Side-chain edits in a minibinder against a Sel1 repeat protein

The target is a Sel1 repeat protein from Lachnospiraceae.

Target sequence: MENIFKMDGEDEYRKGLEQLISNEQYNLRKALCYFCEAAEKQHVEAMFQAGCLYLFGEPQIARNVLKATEYIKMSADAGISIAKDYMAICYLLGIVVEKKEEFAIQLLEENFNSGDTLASYILSDIYQNGCGTINQDEKKSEMYNFIARQNNIPGAEEQFRSILLHNINPTLKK

Starting minibinder: SVVLTSEDYELLARKSEKKFFETLKEVEDAINNGDPEEEDIEKQLKAILYLAQVNFFNKSAAEA

Here is the predicted structure of the unmutated complex.
Amino acid sequence: MENIFKMDGEDEYRKGLEQLISNEQYNLRKALCYFCEAAEKQHVEAMFQAGCLYLFGEPQIARNVLKATEYIKMSADAGISIAKDYMAICYLLGIVVEKKEEFAIQLLEENFNSGDTLASYILSDIYQNGCGTINQDEKKSEMYNFIARQNNIPGAEEQFRSILLHNINPTLKK
Amino acid sequence: SVVLTSEDYELLARKSEKKFFETLKEVEDAINNGDPEEEDIEKQLKAILYLAQVNFFNKSAAEA
């Protein structure tokens, strides 16, 4: 009775995470298999992790930005806030999805207001130099940077380190 | 059945953090060499995912 109350896909998800922990077992294909099995059982965190492996699982897993984004979008639609941050960047830059810059900002701000402090790092980066139709705004950038530092977001502690290159825009994406 | 401890999640967070800074350095090197291309955009996405994993695993560690 006790063990049957576990959430669907949780055992598979944990087995996938176990593959990532071992320094001696870089079997990312096995991890991906477990995460996909868990995702088929509606495990939302496994959807996110499967998406990650399609983007940075090389050479064991052939890089596939489309499949990575599809999995991460499933996770975002299911309410995972960090997956929404990824999707916001996709909308901002027109990666896999139609470019919707204002929508991307709205999504990041909603995530921030819901307690997702990673969104503050990303918003600070965007407003530092602007991005496409989103105008630079030093005051917003400084406000979001302060919040990111107060929440110990990696890369915010010393010199704020840009995730989005301030020289990159859609016209330079070849 | 697999049970992960707070220490296991902290290890995952540190692994992701290391990858984040390695990836960010690759992005910075691409800028400094004056050739930001499609590969640099992919590195940005990877950096965001690694940073997202740090946040996710730190929360998981706190809940464990």

All structures and outcomes here are computed, so each change in binding is a prediction rather than a measurement.

Phe57Val, near the end of the binder's second helix, gives a far poorer predicted binder than the starting design. The phenylalanine ring rests against target Leu17, whereas with valine the binder cannot be placed on the target with any confidence. Valine is much shorter and branches at its beta carbon, which suits helices poorly, so both lost reach and a less stable helix are plausible causes. The start remains the best design so far.

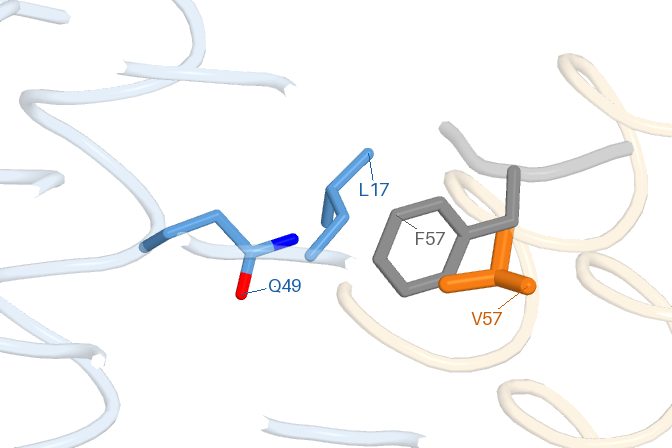
Phe57Val, with the old side chain in gray, the new one in orange, and target Leu17 and Gln49 in blue. Throughout, dashed lines are the polar contacts of just the one model drawn; a bond that most other predictions lack is treated as absent in the text.

Phe57Ile, at the same site, is predicted to weaken binding greatly. Again no reliable arrangement of the complex emerges, so there are no new contacts to set against the old one with target Leu17. Isoleucine is strongly hydrophobic, which suggests that greasiness alone cannot replace the size or flat shape of the ring. Phe57 stays.

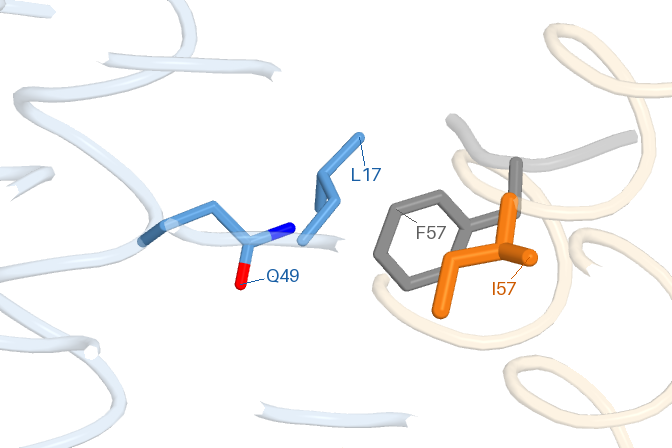
Phe57Ile, shown with target Leu17 and Gln49.

With Leu24Lys, in the binder's first helix, the modelled interaction gets stronger. Leucine touches only target Arg161. Lysine keeps that contact, also lies against target Phe160 and Ile163, and donates a hydrogen bond to the backbone of Phe160. The gain probably reflects lysine's two parts: a hydrocarbon stem that can cover nonpolar surface and an amino tip that can satisfy a backbone carbonyl. Nearby, binder Phe20, Phe21 and Glu28 gain contacts with target Ile163, Glu158 and Phe160, respectively. This variant becomes the best design so far.

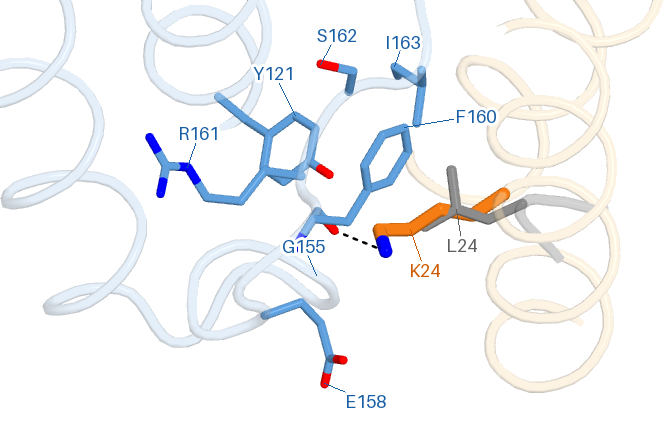
Leu24Lys among target residues including Glu158, Phe160, Arg161 and Ile163.

Phe20Ile, one turn earlier in that helix, is far inferior by the score. Phenylalanine sits against target Pro154 and Ile163, while isoleucine only grazes target Gln159. The binder shifts, its Glu17 parting from target Pro154 and its Phe21 from both Pro154 and Gly155. New contacts elsewhere, with target Leu17 and Ile89, do not compensate. The ring seems to help seat this stretch of helix on the target loop, and the edit is dropped.

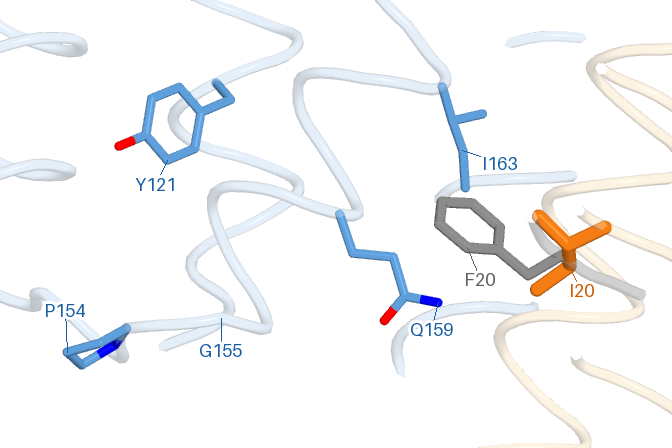
Phe20Ile beside target Tyr121, Pro154, Gly155, Gln159 and Ile163.

Phe21His, at the neighbouring binder position, leaves predicted binding about the same. Phenylalanine lies on target Pro154, Gly155 and Glu158, and the smaller, more polar histidine merely brushes them. Since the looser fit has no clear cost, close packing here appears to matter less than at position 20. The best design so far keeps Phe21.

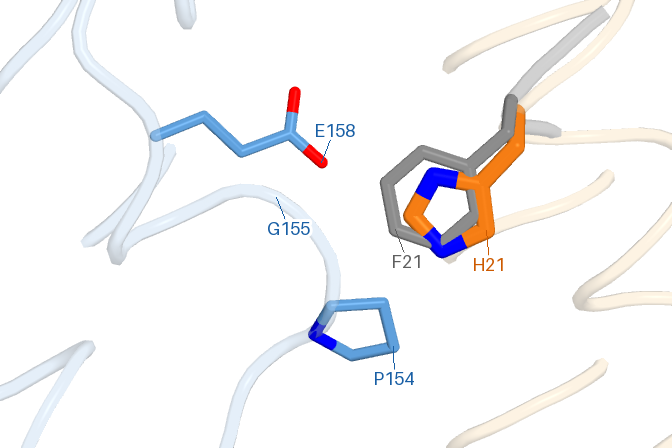
Phe21His next to target Pro154, Gly155 and Glu158.

With Phe56Leu, late in the binder's second helix, the modelled interface improves. The ring contacts target Tyr13, Glu45 and Ile82; leucine keeps Glu45 and trades the others for target Phe48. Binder Asn55 now meets target Ile82 and binder Leu12 reaches target Leu17, although binder Lys46 comes near the similarly charged target Arg63. Leucine favors helices and may fit this spot more comfortably than a rigid ring, but the contacts do not settle the cause. The edit joins Leu24Lys in the best design so far.

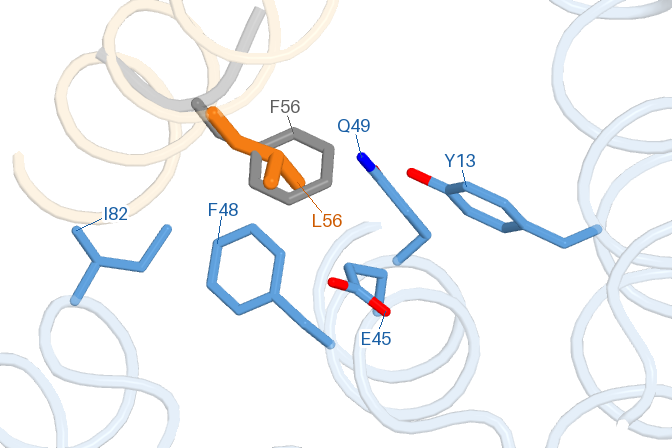
Phe56Leu with target Tyr13, Glu45, Phe48, Gln49 and Ile82.

Phe21Tyr adds a hydroxyl to a ring on the first helix, and the variant is about level by the score. Tyrosine stays on target Pro154 and Gly155 and forms a hydrogen bond to the Gly155 backbone, but no longer touches Glu158. Binder Phe20 also exchanges target Ile163 for Gly155. A new hydrogen bond need not pay off, perhaps because its partners must give up bonds to water. The edit is not kept.

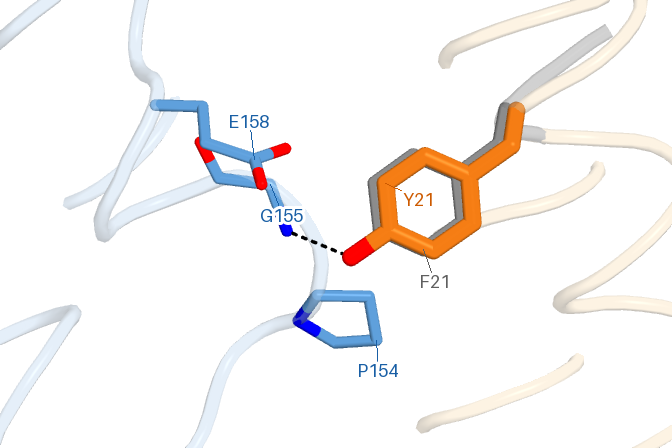
Phe21Tyr alongside target Pro154, Gly155 and Glu158.

Lys15Asn, in the first helix, makes little difference to the modelled interaction. Lysine hydrogen-bonds to the backbone of target Leu20 and Ile21, whereas the shorter asparagine finds no lasting partner. Other contacts come and go: binder Val2 loses its backbone hydrogen bond to target Arg14, and binder Glu28 gains a hydrogen bond to target Ser162. Either the lysine's bonds contribute little or the changes offset one another. Lys15 is retained.

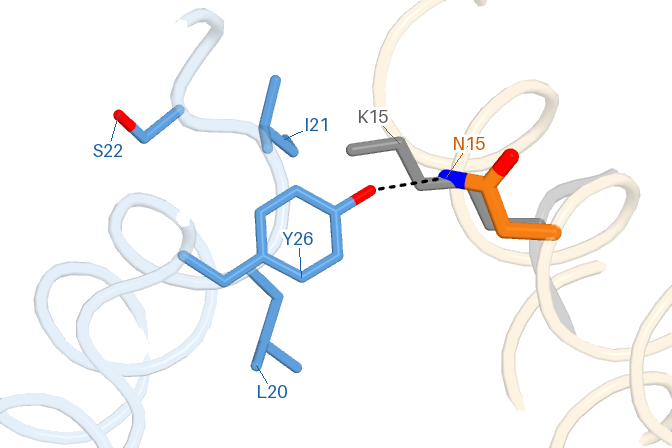
Lys15Asn near target Leu20, Ile21, Ser22 and Tyr26.

Leu45Ile, in the second helix, gives neither a better nor a poorer predicted binder. Leucine touches target Tyr86 and Ile95, and isoleucine adds target Ile89 and Leu93, while some contacts elsewhere lapse, including that of binder Lys24 with target Arg161. This hydrophobic patch seems to accept either shape, and a longer list of neighbours brings no clear advantage. Leu45 stays.

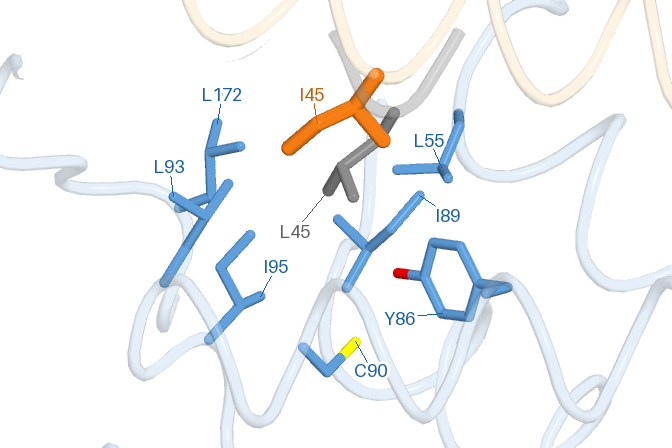
Leu45Ile amid target residues including Tyr86, Ile89, Leu93 and Ile95.

After Lys46Trp, one position along, the modelled interface is about as good as before. Both side chains lie against target Leu55 and Phe56, and tryptophan removes the positive charge near target Arg63. That might be expected to help, but the repulsion may be mild, or its relief may be offset by lost contacts with target Ile21 and Val65. The edit is set aside.

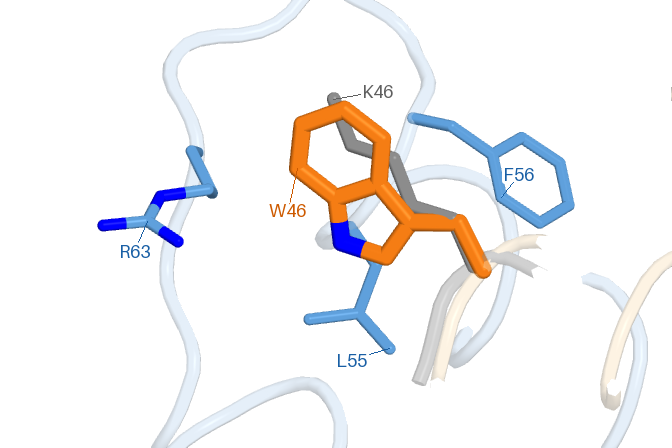
Lys46Trp with target Leu55, Phe56 and Arg63.

Asp35Thr, in the loop between the binder's helices, is predicted to leave binding essentially unchanged. Neither residue makes a persistent contact with the target, which probably explains why removing the charge matters so little. The best design so far keeps Asp35.

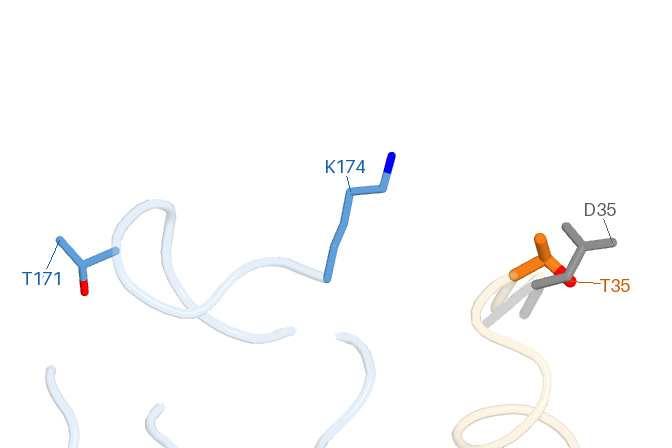
Asp35Thr, shown with target Thr171 and Lys174.

With Phe20Gly, back in the first helix, the modelled interface deteriorates sharply. The side chain that meets target Pro154 and Ile163 is gone, and the binder has no dependable placement. Glycine can also loosen a helix, but isoleucine fares badly here too, so loss of the ring is the simplest explanation for both. Phe20 is kept.

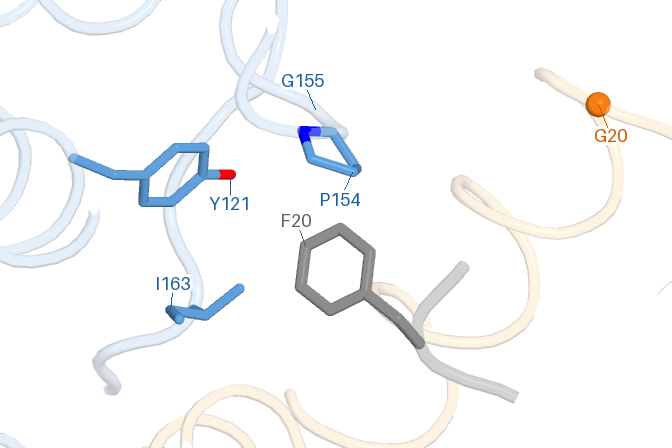
Phe20Gly, laid onto the earlier design's pose, with target Tyr121, Pro154, Gly155 and Ile163.

Tyr50His, midway along the second helix, roughly ties with the best design so far by the score. Histidine preserves tyrosine's contact with target Phe56, so a smaller ring appears sufficient. Elsewhere, binder Ile41 and Gln44 pick up target Ile168 and Leu93, respectively, and binder Pro36 leaves target Leu165. The edit is not carried forward.

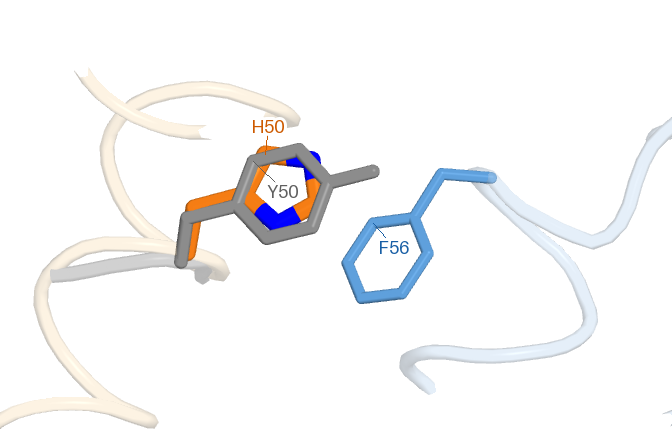
Tyr50His beside target Phe56.

Glu28Met, late in the first helix, has no clear effect on predicted binding. Glutamate touches target Phe160, but methionine, although more hydrophobic, settles on no target residue. Binder Ile31 also loses Phe160, and binder Lys24 loses target Arg161. The glutamate's contact therefore looks dispensable, but with nothing gained, Glu28 stays.

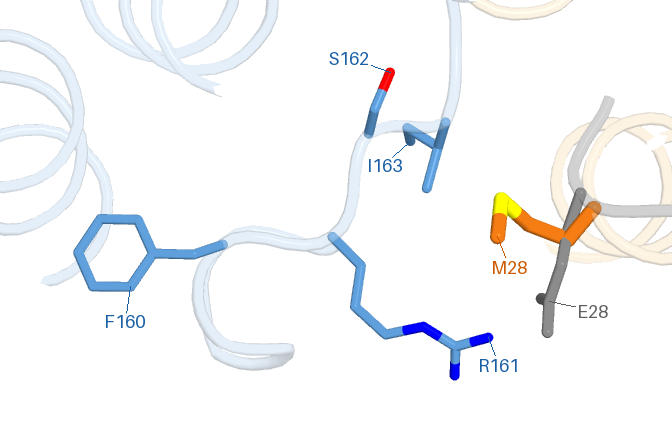
Glu28Met near target Phe160, Arg161, Ser162 and Ile163.

Glu28Lys reverses the charge at that position, and the modelled interaction holds about steady. Lysine rests against target Phe160 just as glutamate does. In the starting design, binder Glu28 forms a salt bridge with target Arg161, but that pairing is already absent from the best design so far. This may be why negative, neutral and positive side chains perform alike. The edit is not adopted.

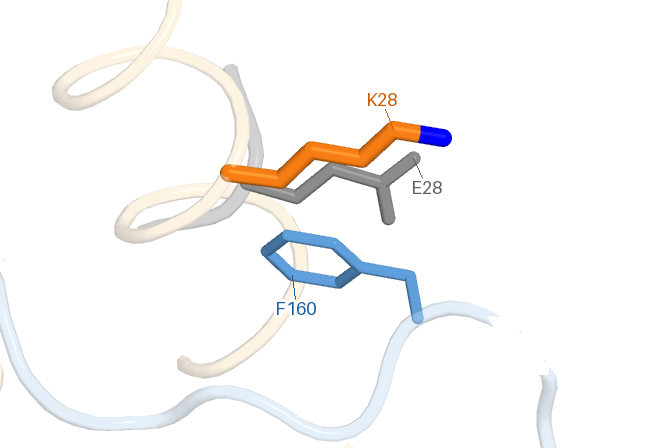
Glu28Lys next to target Phe160.

Leu45Val shortens a side chain on the second helix and yields a comparable predicted binder. Valine still reaches target Tyr86 and Ile95. Binder Gln44 gains a hydrogen bond to the backbone of target Leu164, while binder Phe20 and Phe21 lose touch with target Ile163 and Glu158, respectively. Together with the isoleucine variant, this suggests some latitude in aliphatic size and branching here. Leu45 again remains.

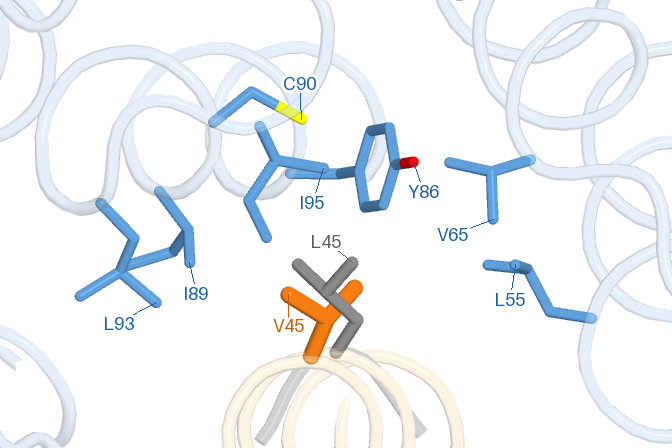
Leu45Val among target residues including Tyr86, Ile89, Leu93 and Ile95.

Glu42Ile, early in the second helix, is predicted to strengthen binding. Glutamate forms a salt bridge with target Arg63 and touches target Val65. Isoleucine still lies against Arg63 and meets target Leu172 in place of Val65. Binder Ile41 also reaches Leu172, and binder Glu39 takes over the salt bridge to Arg63. The likely benefit is added hydrophobic contact while the arginine keeps an acidic partner. The edit is kept.

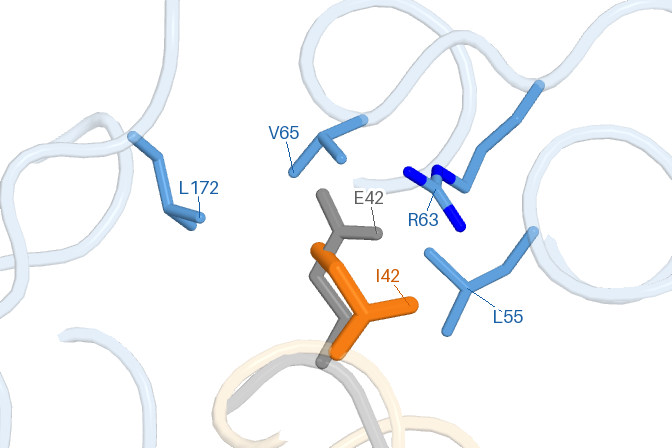
Glu42Ile with target Leu55, Arg63, Val65 and Leu172.

The best design overall combines Leu24Lys, Phe56Leu and Glu42Ile. It is a far better predicted binder than the start, and its interface is modelled with confidence.

Final sequence: SVVLTSEDYELLARKSEKKFFETKKEVEDAINNGDPEEEDIIKQLKAILYLAQVNLFNKSAAEA

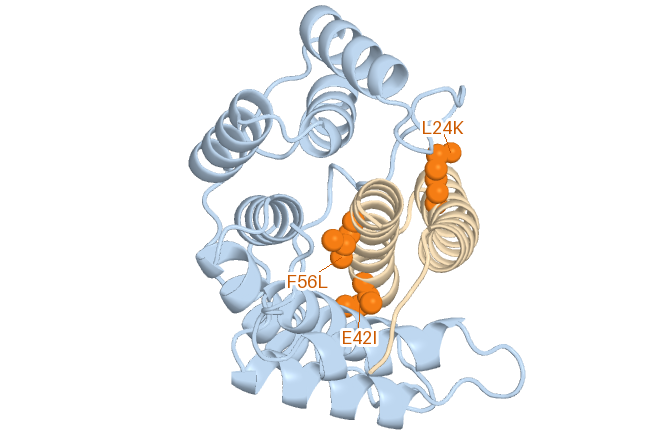
The whole final complex, with the target in pale blue, the binder in pale orange, and the side chains changed by Leu24Lys, Glu42Ile and Phe56Leu as orange spheres.

The predictions favor, above all, keeping phenylalanine at two binder positions: 20, against target Pro154 and Ile163, and 57, against target Leu17. The smaller, nonaromatic replacements tried there are all much poorer and are the clearest changes to avoid. In the model, binder Leu12, Ile48, Leu49, Leu51 and Ala52 supply further hydrophobic contact, and binder Gln53 hydrogen-bonds to target Gln49, though no variant tests these positions.

The predictions also favor lysine at binder position 24, where it bonds to the backbone of target Phe160 and, in the final model, forms a salt bridge with target Glu158. They prefer leucine to phenylalanine at 56, beside target Phe48, and isoleucine to glutamate at 42, beside target Leu172, with binder Glu39 available to pair with target Arg63.

Other binder positions are more permissive. Positions 21 and 50 accept the other rings tried, 45 accepts leucine, isoleucine or valine, and the edits at 15, 28, 35 and 46 change little. At these sites, extra bulk, a new hydrogen bond or a different charge brings no clear predicted gain.